# Side-chain edits in a nanobody modelled against a DUF4440 domain-containing protein

The target is a DUF4440 domain-containing protein from Micrococcales.

Target sequence: MAGDVAELDSILADEFTLTHMTGYVQSKAEWLDAIDTGQMQYHRMETMEATINTEGTTPGLTARTLTDATIWGSRATWRLTLRSWFEPHEDEWVITRTVASTW

Starting nanobody, numbered sequentially along the chain: QVQLVESGGGLVQPGGSLRLSCAASGFTFSIDSMNWYRQVPGQGLEWVTSISYGGTTNYADSVKGRFTVSRDNPKSTVSLQMNSLKPEDTGVYYCMALVQGPIPYFHWGQGTQVTVSS

Computed backbone of the complex, before any changes:
């Protein structure tokens, strides 16, 4: 949906990357294009467990999720552990990097 | 545009009570947990309490039995009832939402001042 891409754009750093379970590293522009064109469709996301790391200068977030999504033609409920790193930007936090694995 | 707006802070005497509120608006994605943190001047943020979408609560040891967090999901608000307040509860209280987008992320409010003093 258009609102989804706009909100994601606002929380992601320009240099943001998403590393998929396959090891593929996707840029911000590539990921948002895939969502906007329907190649990646997120139907339902549920966070089962989340841990915020406030240690040091860079906050992190690790979340175990259930994601009902169609990704590159395959629909499933994906069991994803998403590890994200944040940096400050104009009085907000933006994500600079997210790495996906399974749980 | 996403917003978290805290309210209800103020000056209160030791032993008194305050009720903080946090209203969320403009989020496209669902909010999973709502959280309260506080900052004492010159120190880092201290987690105070959290409440999940389903109503599961957790509290820091320093506030257990005195603070109660509650949530109104239809109104996208969270409240923090603070009883038996002590001078060490003084600080800026921040609301934080953990959002369930395709990548979970967090968003902070601007804070509301709580001062417990004679």
């Amino acid at each position: 949906m258009a609102g989804d891409v706009a909100e994601l754009d606002s929380i992601l750093a320009d240099e943001f990357t998403l590393t998929h379970m396959t090891g593929y590293v996707q840029s911000k522009a590539e990921w948002l294009d895939a969502i906007d064109t329907g190649q990646m469709q997120y139907h339902r996301m549920e966070t089962m467990e989340a841990t915020i790391n406030t240690e040091g200068t860079t906050p992190g977030l690790t979340a175990r999720t259930l994601t009902d999504a169609t990704i590159w033609g395959s629909r499933a409920t994906w069991r994803l552990t998403l590890r994200s790193w944040f940096e400050p930007h104009e009085d907000e936090w933006v994500i600079t990097r997210t790495v996906a694995s399974t749980w | 545009q996403v917003q978290l707006v805290e309210s209800g802070g103020g000056l209160v005497q030791p032993g008194g009570s305050l009720r903080l509120s946090c209203a969320a608006s403009g989020f496209t994605f669902s909010i999973d947990s709502m959280n309260w943190y506080r900052q004492v001047p010159g120190q880092g943020l201290e987690w105070v309490t959290s409440i999940s979408y389903g109503g599961t609560t957790n509290y820091a040891d320093s506030v257990k039995g005195r603070f109660t967090v509650s949530r109104d999901n239809p109104k996208s608000t969270v409240s923090l009832q603070m009883n038996s307040l002590k001078p060490e509860d003084t600080g800026v209280y921040y609301c934080m939402a953990l959002v369930q987008g395709p990548i979970p992320y967090f968003h902070w409010g601007q804070g509301t001042q709580v001062t417990v003093s004679s």

All structures and outcomes described here are computed, and none has been measured.

Design 1. The edit I103F replaces a CDR3 isoleucine that sits against target residues F16, W31 and T98. The design comes out far behind the starting nanobody in the prediction. No reliable binding arrangement emerges, which suggests that this largely aromatic site accepts a branched aliphatic group but cannot fit another ring. The starting sequence remains the working design.

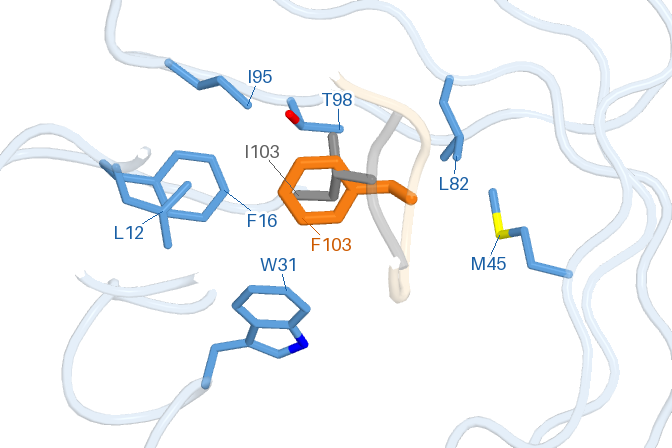
I103F near target F16, W31 and T98, with the old side chain in gray, the new one in orange and target residues in blue. Only one of the repeated predictions is pictured each time, with dashes for its possible hydrogen bonds; a bond that most other predictions lack is treated as absent in the text.

Design 2. Y105L changes a CDR3 tyrosine that hydrogen-bonds to target E7 and lies against E7, I11 and F86. In the prediction, it comes out behind the working design. Leucine touches target L8 and I11 but gives up E7 and F86, and binder L98 loses target L61. New hydrogen bonds elsewhere, including one from binder H107 to target E7, apparently do not make up for the tyrosine's reach and polar tip.

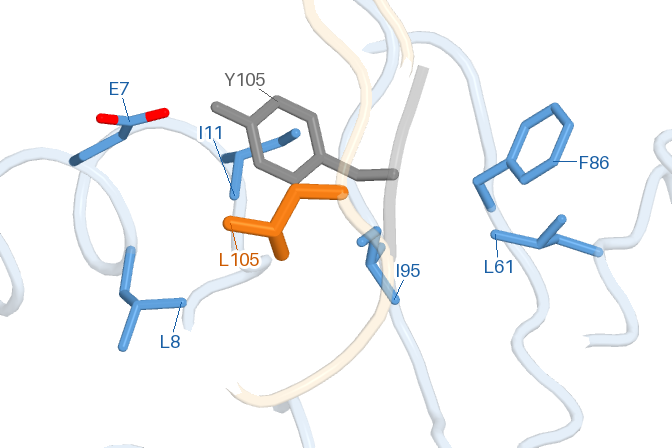
Y105L beside target E7, L8, I11 and F86.

Design 3. G26H adds a side chain in CDR1, where glycine only grazes target E7. The prediction puts the design about level with the working design, and the edit is not kept. Histidine is just as marginal a contact, and a new hydrogen bond between binder H107 and target E92 brings no evident benefit. The position seems too peripheral to matter much.

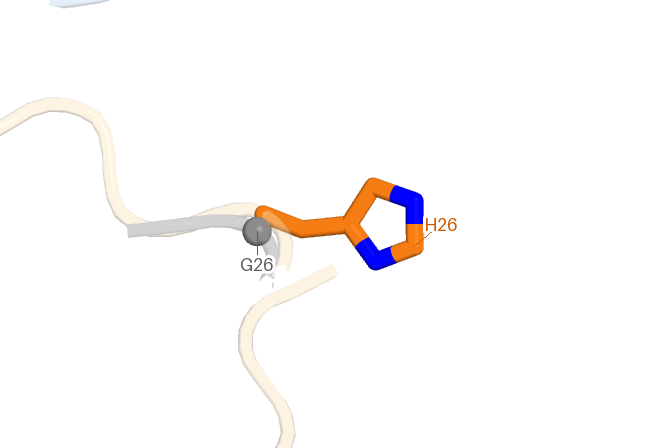
G26H, with no target residue near enough to be drawn.

Design 4. In CDR3, L98S replaces a leucine that rests on L61 in a target strand. This design comes out behind in the prediction. Serine makes no lasting contact, binder Y105 loses target F86, and binder F106 loses both F86 and W93. The leucine probably supplies a hydrophobic contact while also helping to position the later part of the loop.

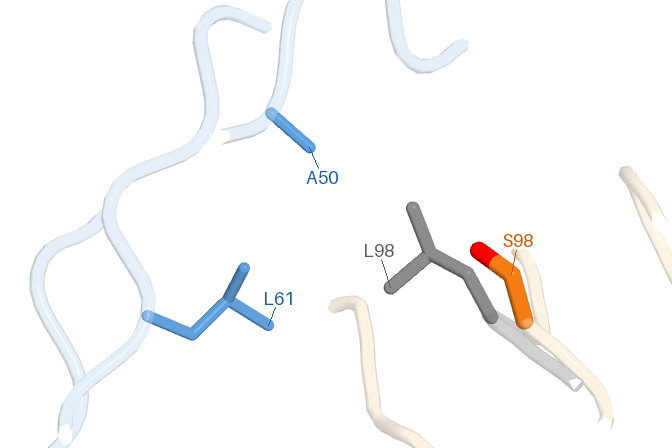
L98S with target A50 and L61.

Design 5. P102T alters the CDR3 proline that nestles among target L8, W31, Y42 and M45. The prediction has it coming out behind the working design. Threonine keeps the first three partners but loses M45, and CDR1 contacts with target E7 and L8 are reduced. Proline's nonpolar ring and restricted backbone likely suit this hydrophobic site better than a more flexible, hydroxyl-bearing residue.

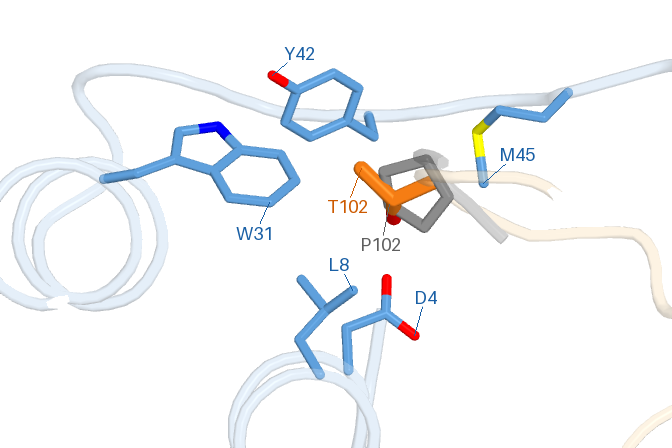
P102T among target L8, W31, Y42 and M45.

Design 6. F27Y adds a hydroxyl to a CDR1 phenylalanine that has only glancing contact with target E7. Neither design comes out ahead in the prediction, so F27 stays. Tyrosine remains at the edge of E7, while binder M96 picks up target I52. With the ring preserved and the hydroxyl finding no target partner, the edit appears to change little.

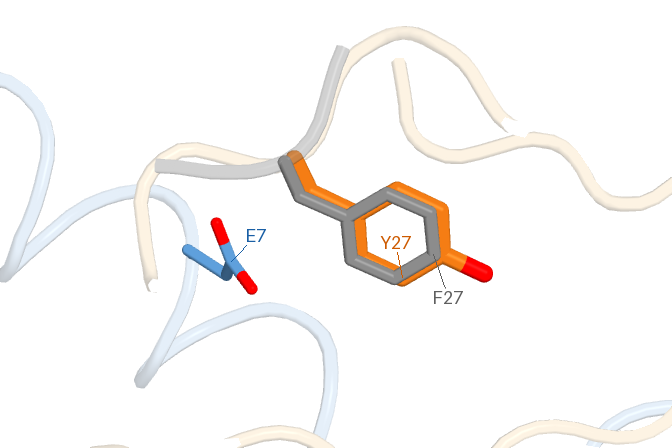
F27Y near target E7.

Design 7. Y105F removes only the hydroxyl from the CDR3 tyrosine that hydrogen-bonds to target E7 and contacts I11 and F86. It comes out behind in the prediction. Phenylalanine still lies against E7 and I11, but the hydrogen bond and the F86 contact are gone. Leucine lost the same interactions, so the hydroxyl probably helps to seat the ring as well as providing a polar bond.

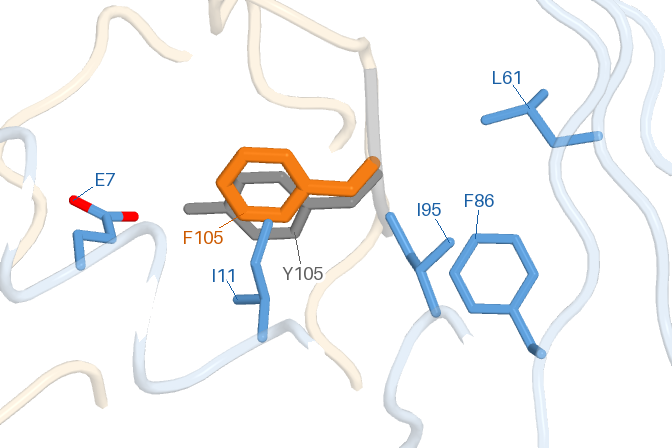
Y105F beside target E7, I11 and F86.

Design 8. G101F places an aromatic ring in CDR3, at a glycine that merely brushes target M45. Here the design comes out far behind in the prediction. The complex cannot be modelled with confidence, so there are no new contacts to interpret. A plausible cause is that so large a side chain crowds the loop next to binder P102.

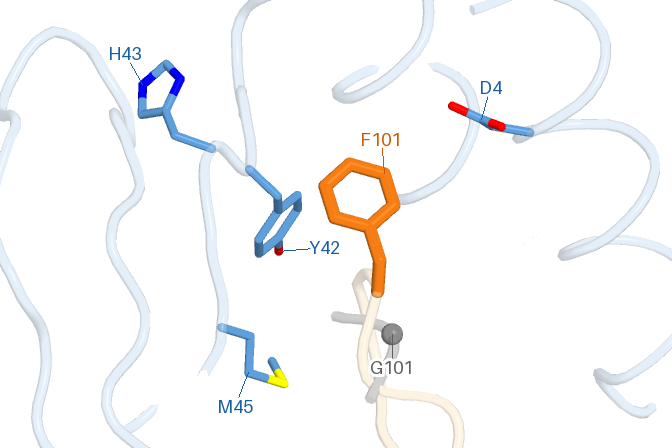
G101F with target D4, Y42, H43 and M45.

Design 9. L98P puts proline in place of the CDR3 leucine that contacts target L61. The result comes out well behind the working design in the prediction, with no dependable placement on the target. Like serine, proline lacks leucine's reach. It also removes a backbone hydrogen-bond donor and constrains the start of CDR3, which may explain the larger setback.

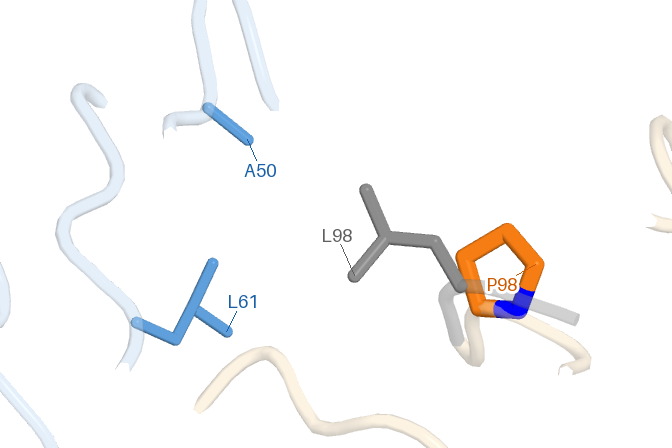
L98P with target A50 and L61.

Design 10. F106W enlarges a CDR3 ring that lies against target F86 and W93. The design comes out ahead in the prediction and becomes the working design. Tryptophan keeps both partners and extends to target I52, N53, T54, P59 and G60. Binder M96 also gains target I52, and framework W108 gains T54 and W93. The broader indole ring appears to cover strand and loop surface that phenylalanine leaves unused.

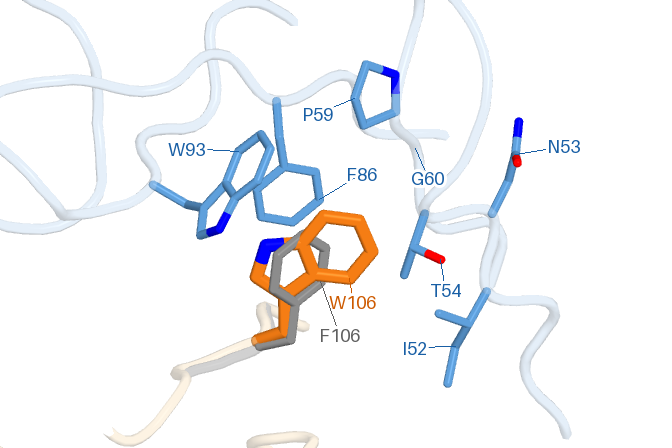
F106W among target I52, T54, P59, F86 and W93.

Design 11. F29L replaces a CDR1 ring that now touches target D4, E7 and L8. Against the working design, it comes out behind in the prediction. Leucine keeps D4 and E7 and forms a backbone hydrogen bond to E7, but it no longer reaches L8. Binder M96, I103 and W106 also shed contacts, suggesting that an aromatic ring here helps to steady the nanobody against the target helix.

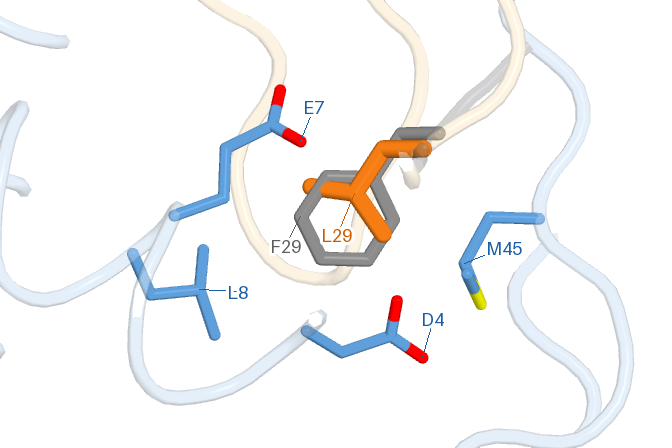
F29L beside target D4, E7 and L8.

Design 12. F27R introduces a positive charge at the CDR1 phenylalanine that skims target E7. The prediction shows this design coming out behind. Arginine forms no salt bridge with the glutamate, and binder I103 loses target L82. These contacts offer little explanation. Since tyrosine was tolerated, the ring may support the shape of CDR1 itself.

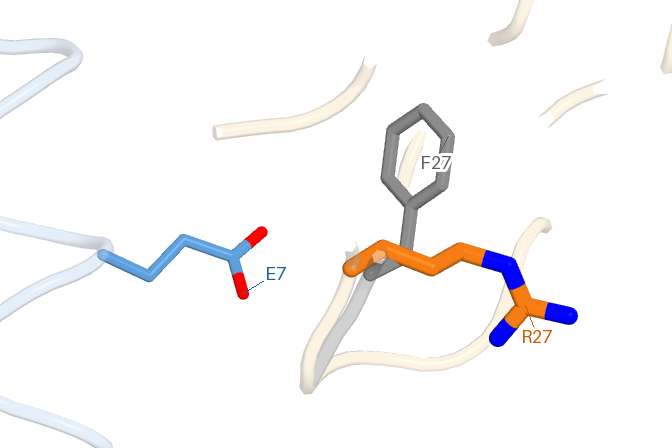
F27R near target E7.

Design 13. G101T adds a small branched side chain at the CDR3 glycine that lightly touches target M45. It comes out ahead in the prediction and is carried forward with F106W. Threonine contacts target L8, binder D32 gains hydrogen bonds to the side chain and backbone of target T47, and framework Y37 meets target I52. In exchange, binder T28 loses its hydrogen bonds to target E7, and binder F29 leaves target D4. The site seems to have room for a modest side chain, though not for phenylalanine, and filling it may shift the nanobody toward the target strands.

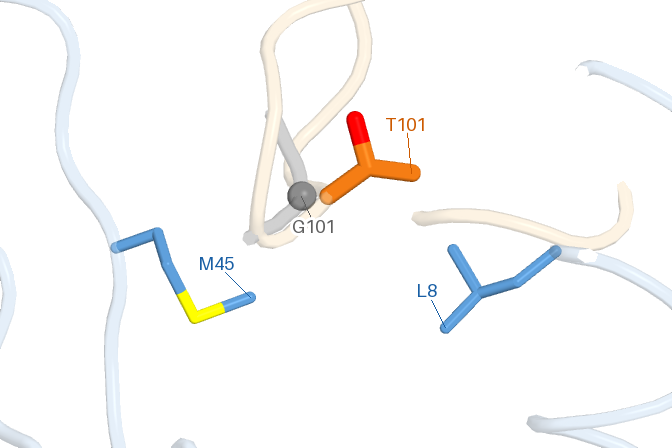
G101T with target L8 and M45.

Design 14. F29Y adds a hydroxyl to the CDR1 ring, which at this stage contacts target E7 and L8. The design comes out roughly even in the prediction and is not adopted. Tyrosine keeps E7 and loses L8, while binder T28 regains a hydrogen bond to E7. Leucine also lost L8 but fared worse, so keeping an aromatic ring may matter more than that particular contact.

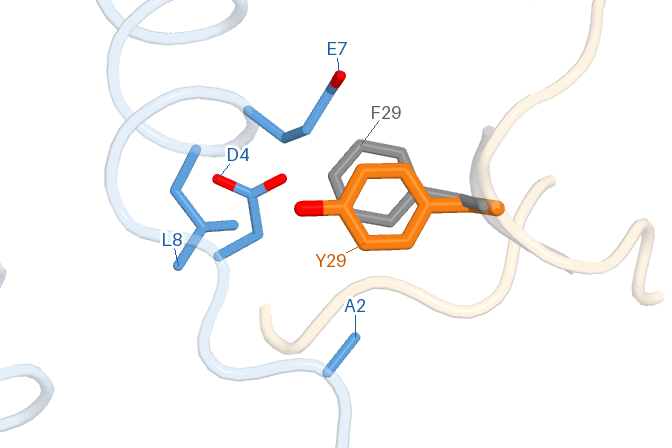
F29Y beside target D4, E7 and L8.

Design 15. Q100F exchanges a CDR3 glutamine, in marginal contact with target M45, for an aromatic residue. The predicted standing is essentially unchanged, and Q100 is retained. Phenylalanine does settle against M45, a chemically reasonable partner for a ring, but this extra contact evidently adds little on balance.

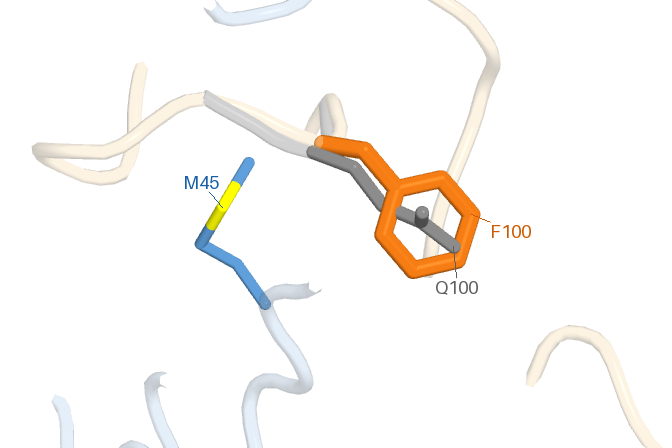
Q100F near target M45.

Design 16. P104E puts an acidic residue at the CDR3 proline that rests on target A63, T65 and L82. In the prediction, the design comes out far behind. Glutamate hydrogen-bonds to target T47 and touches L61 and A63, but loses T65 and L82. Binder T28 also bonds to target E7. The new polar interactions probably cannot repay the cost of placing a charge against a mostly nonpolar strand surface and losing proline's rigidity.

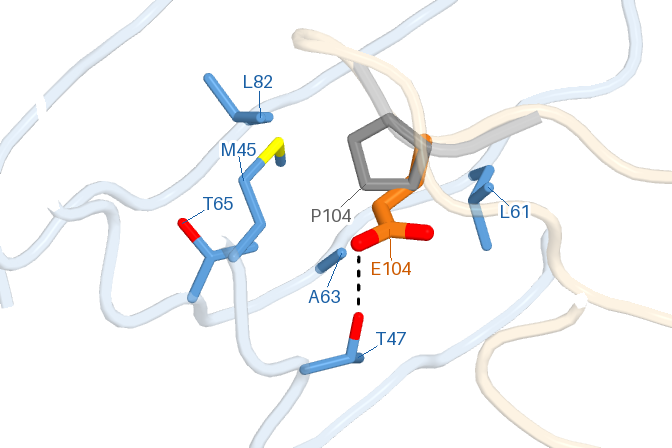
P104E with target T47, L61, A63, T65 and L82.

Design 17. S33V changes a CDR1 serine that has no consistent contact with the target. The design comes out ahead in the prediction, and the edit joins G101T and F106W in the working design. Valine itself only grazes target T47. However, binder Q100 now lies against target M45 and hydrogen-bonds to its backbone, and binder T28 recovers a hydrogen bond to target E7. The benefit is probably indirect, with valine helping to position the neighboring loops.

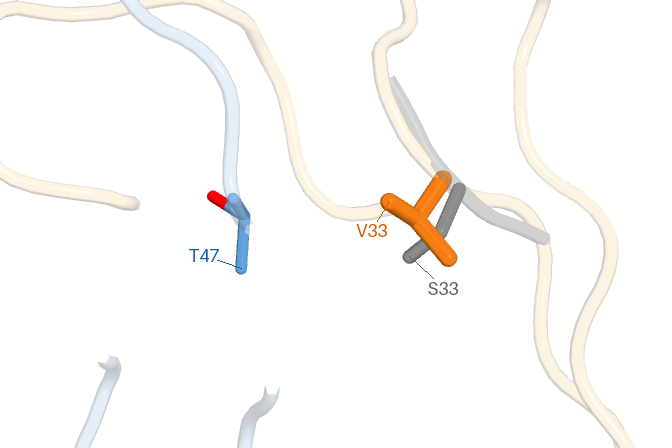
S33V near target T47.

Design 18. W106F restores the original phenylalanine in CDR3, where tryptophan now covers target I52, P59, G60, L61, F86 and W93. This comes out far behind the working design in the prediction. The smaller ring holds only I52, F86 and W93, and binder T28 loses its hydrogen bond to target E7. The reversal supports the inference that tryptophan's breadth still matters alongside the later edits, and W106 stays.

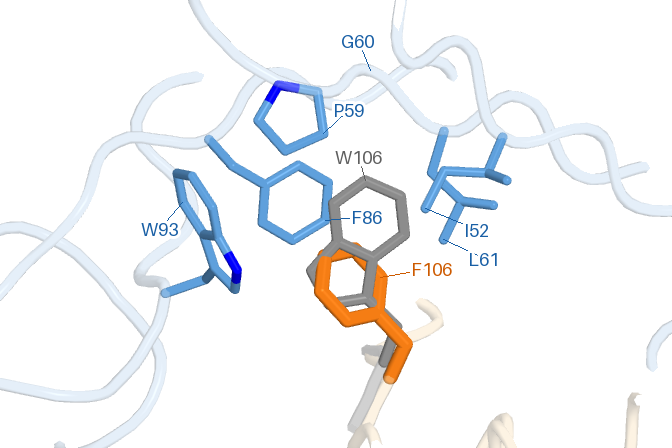
W106F among target I52, P59, G60, L61, F86 and W93.

The best design overall is design 17, which carries S33V, G101T and F106W. It comes out far ahead of the starting nanobody in the prediction, and its interface is modelled with confidence.

Final nanobody sequence: QVQLVESGGGLVQPGGSLRLSCAASGFTFSIDVMNWYRQVPGQGLEWVTSISYGGTTNYADSVKGRFTVSRDNPKSTVSLQMNSLKPEDTGVYYCMALVQTPIPYWHWGQGTQVTVSS

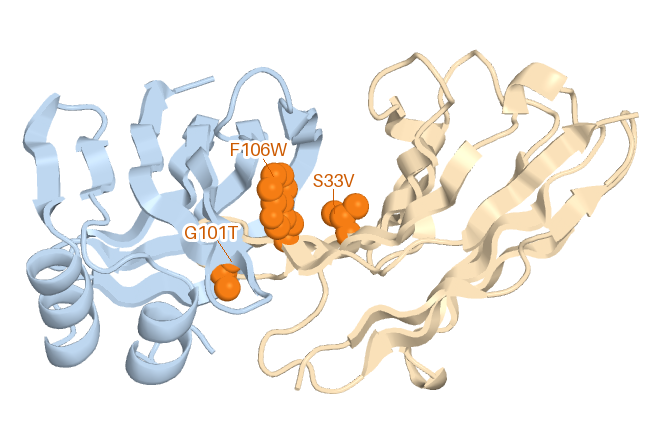
The final complex, with the target in pale blue, the binder in pale orange and the side chains that differ from the start as orange spheres.

The predictions favor a binder whose CDR3 fits closely into the target's hydrophobic surface between helices and strands. Binder L98 supplies an aliphatic contact with target L61, and a small side chain, T101, reaches target L8. The P102–I103–P104 segment provides compact, nonpolar shapes for target L8, F16, W31, Y42, M45, A63 and L82. Binder position 105 favors tyrosine, which in the final model lies against target I11, F86, W93 and I95 and hydrogen-bonds to the backbone of W93 instead of to E7. Position 106 favors tryptophan, broad enough to span target I52, P59, F86 and W93.

Around this core, the predictions favor aromatic residues at binder positions 27 and 29 and valine at 33. Hydrogen bonds from binder T28, D32 and Q100 meet target E7, T47 and the M45 backbone, respectively, while framework Y37, L45 and W108 gather around target I52. The predictions disfavor bulky rings at binder positions 101 and 103, serine or proline at 98, polar or charged replacements for the prolines at 102 and 104, and smaller side chains at 105 and 106.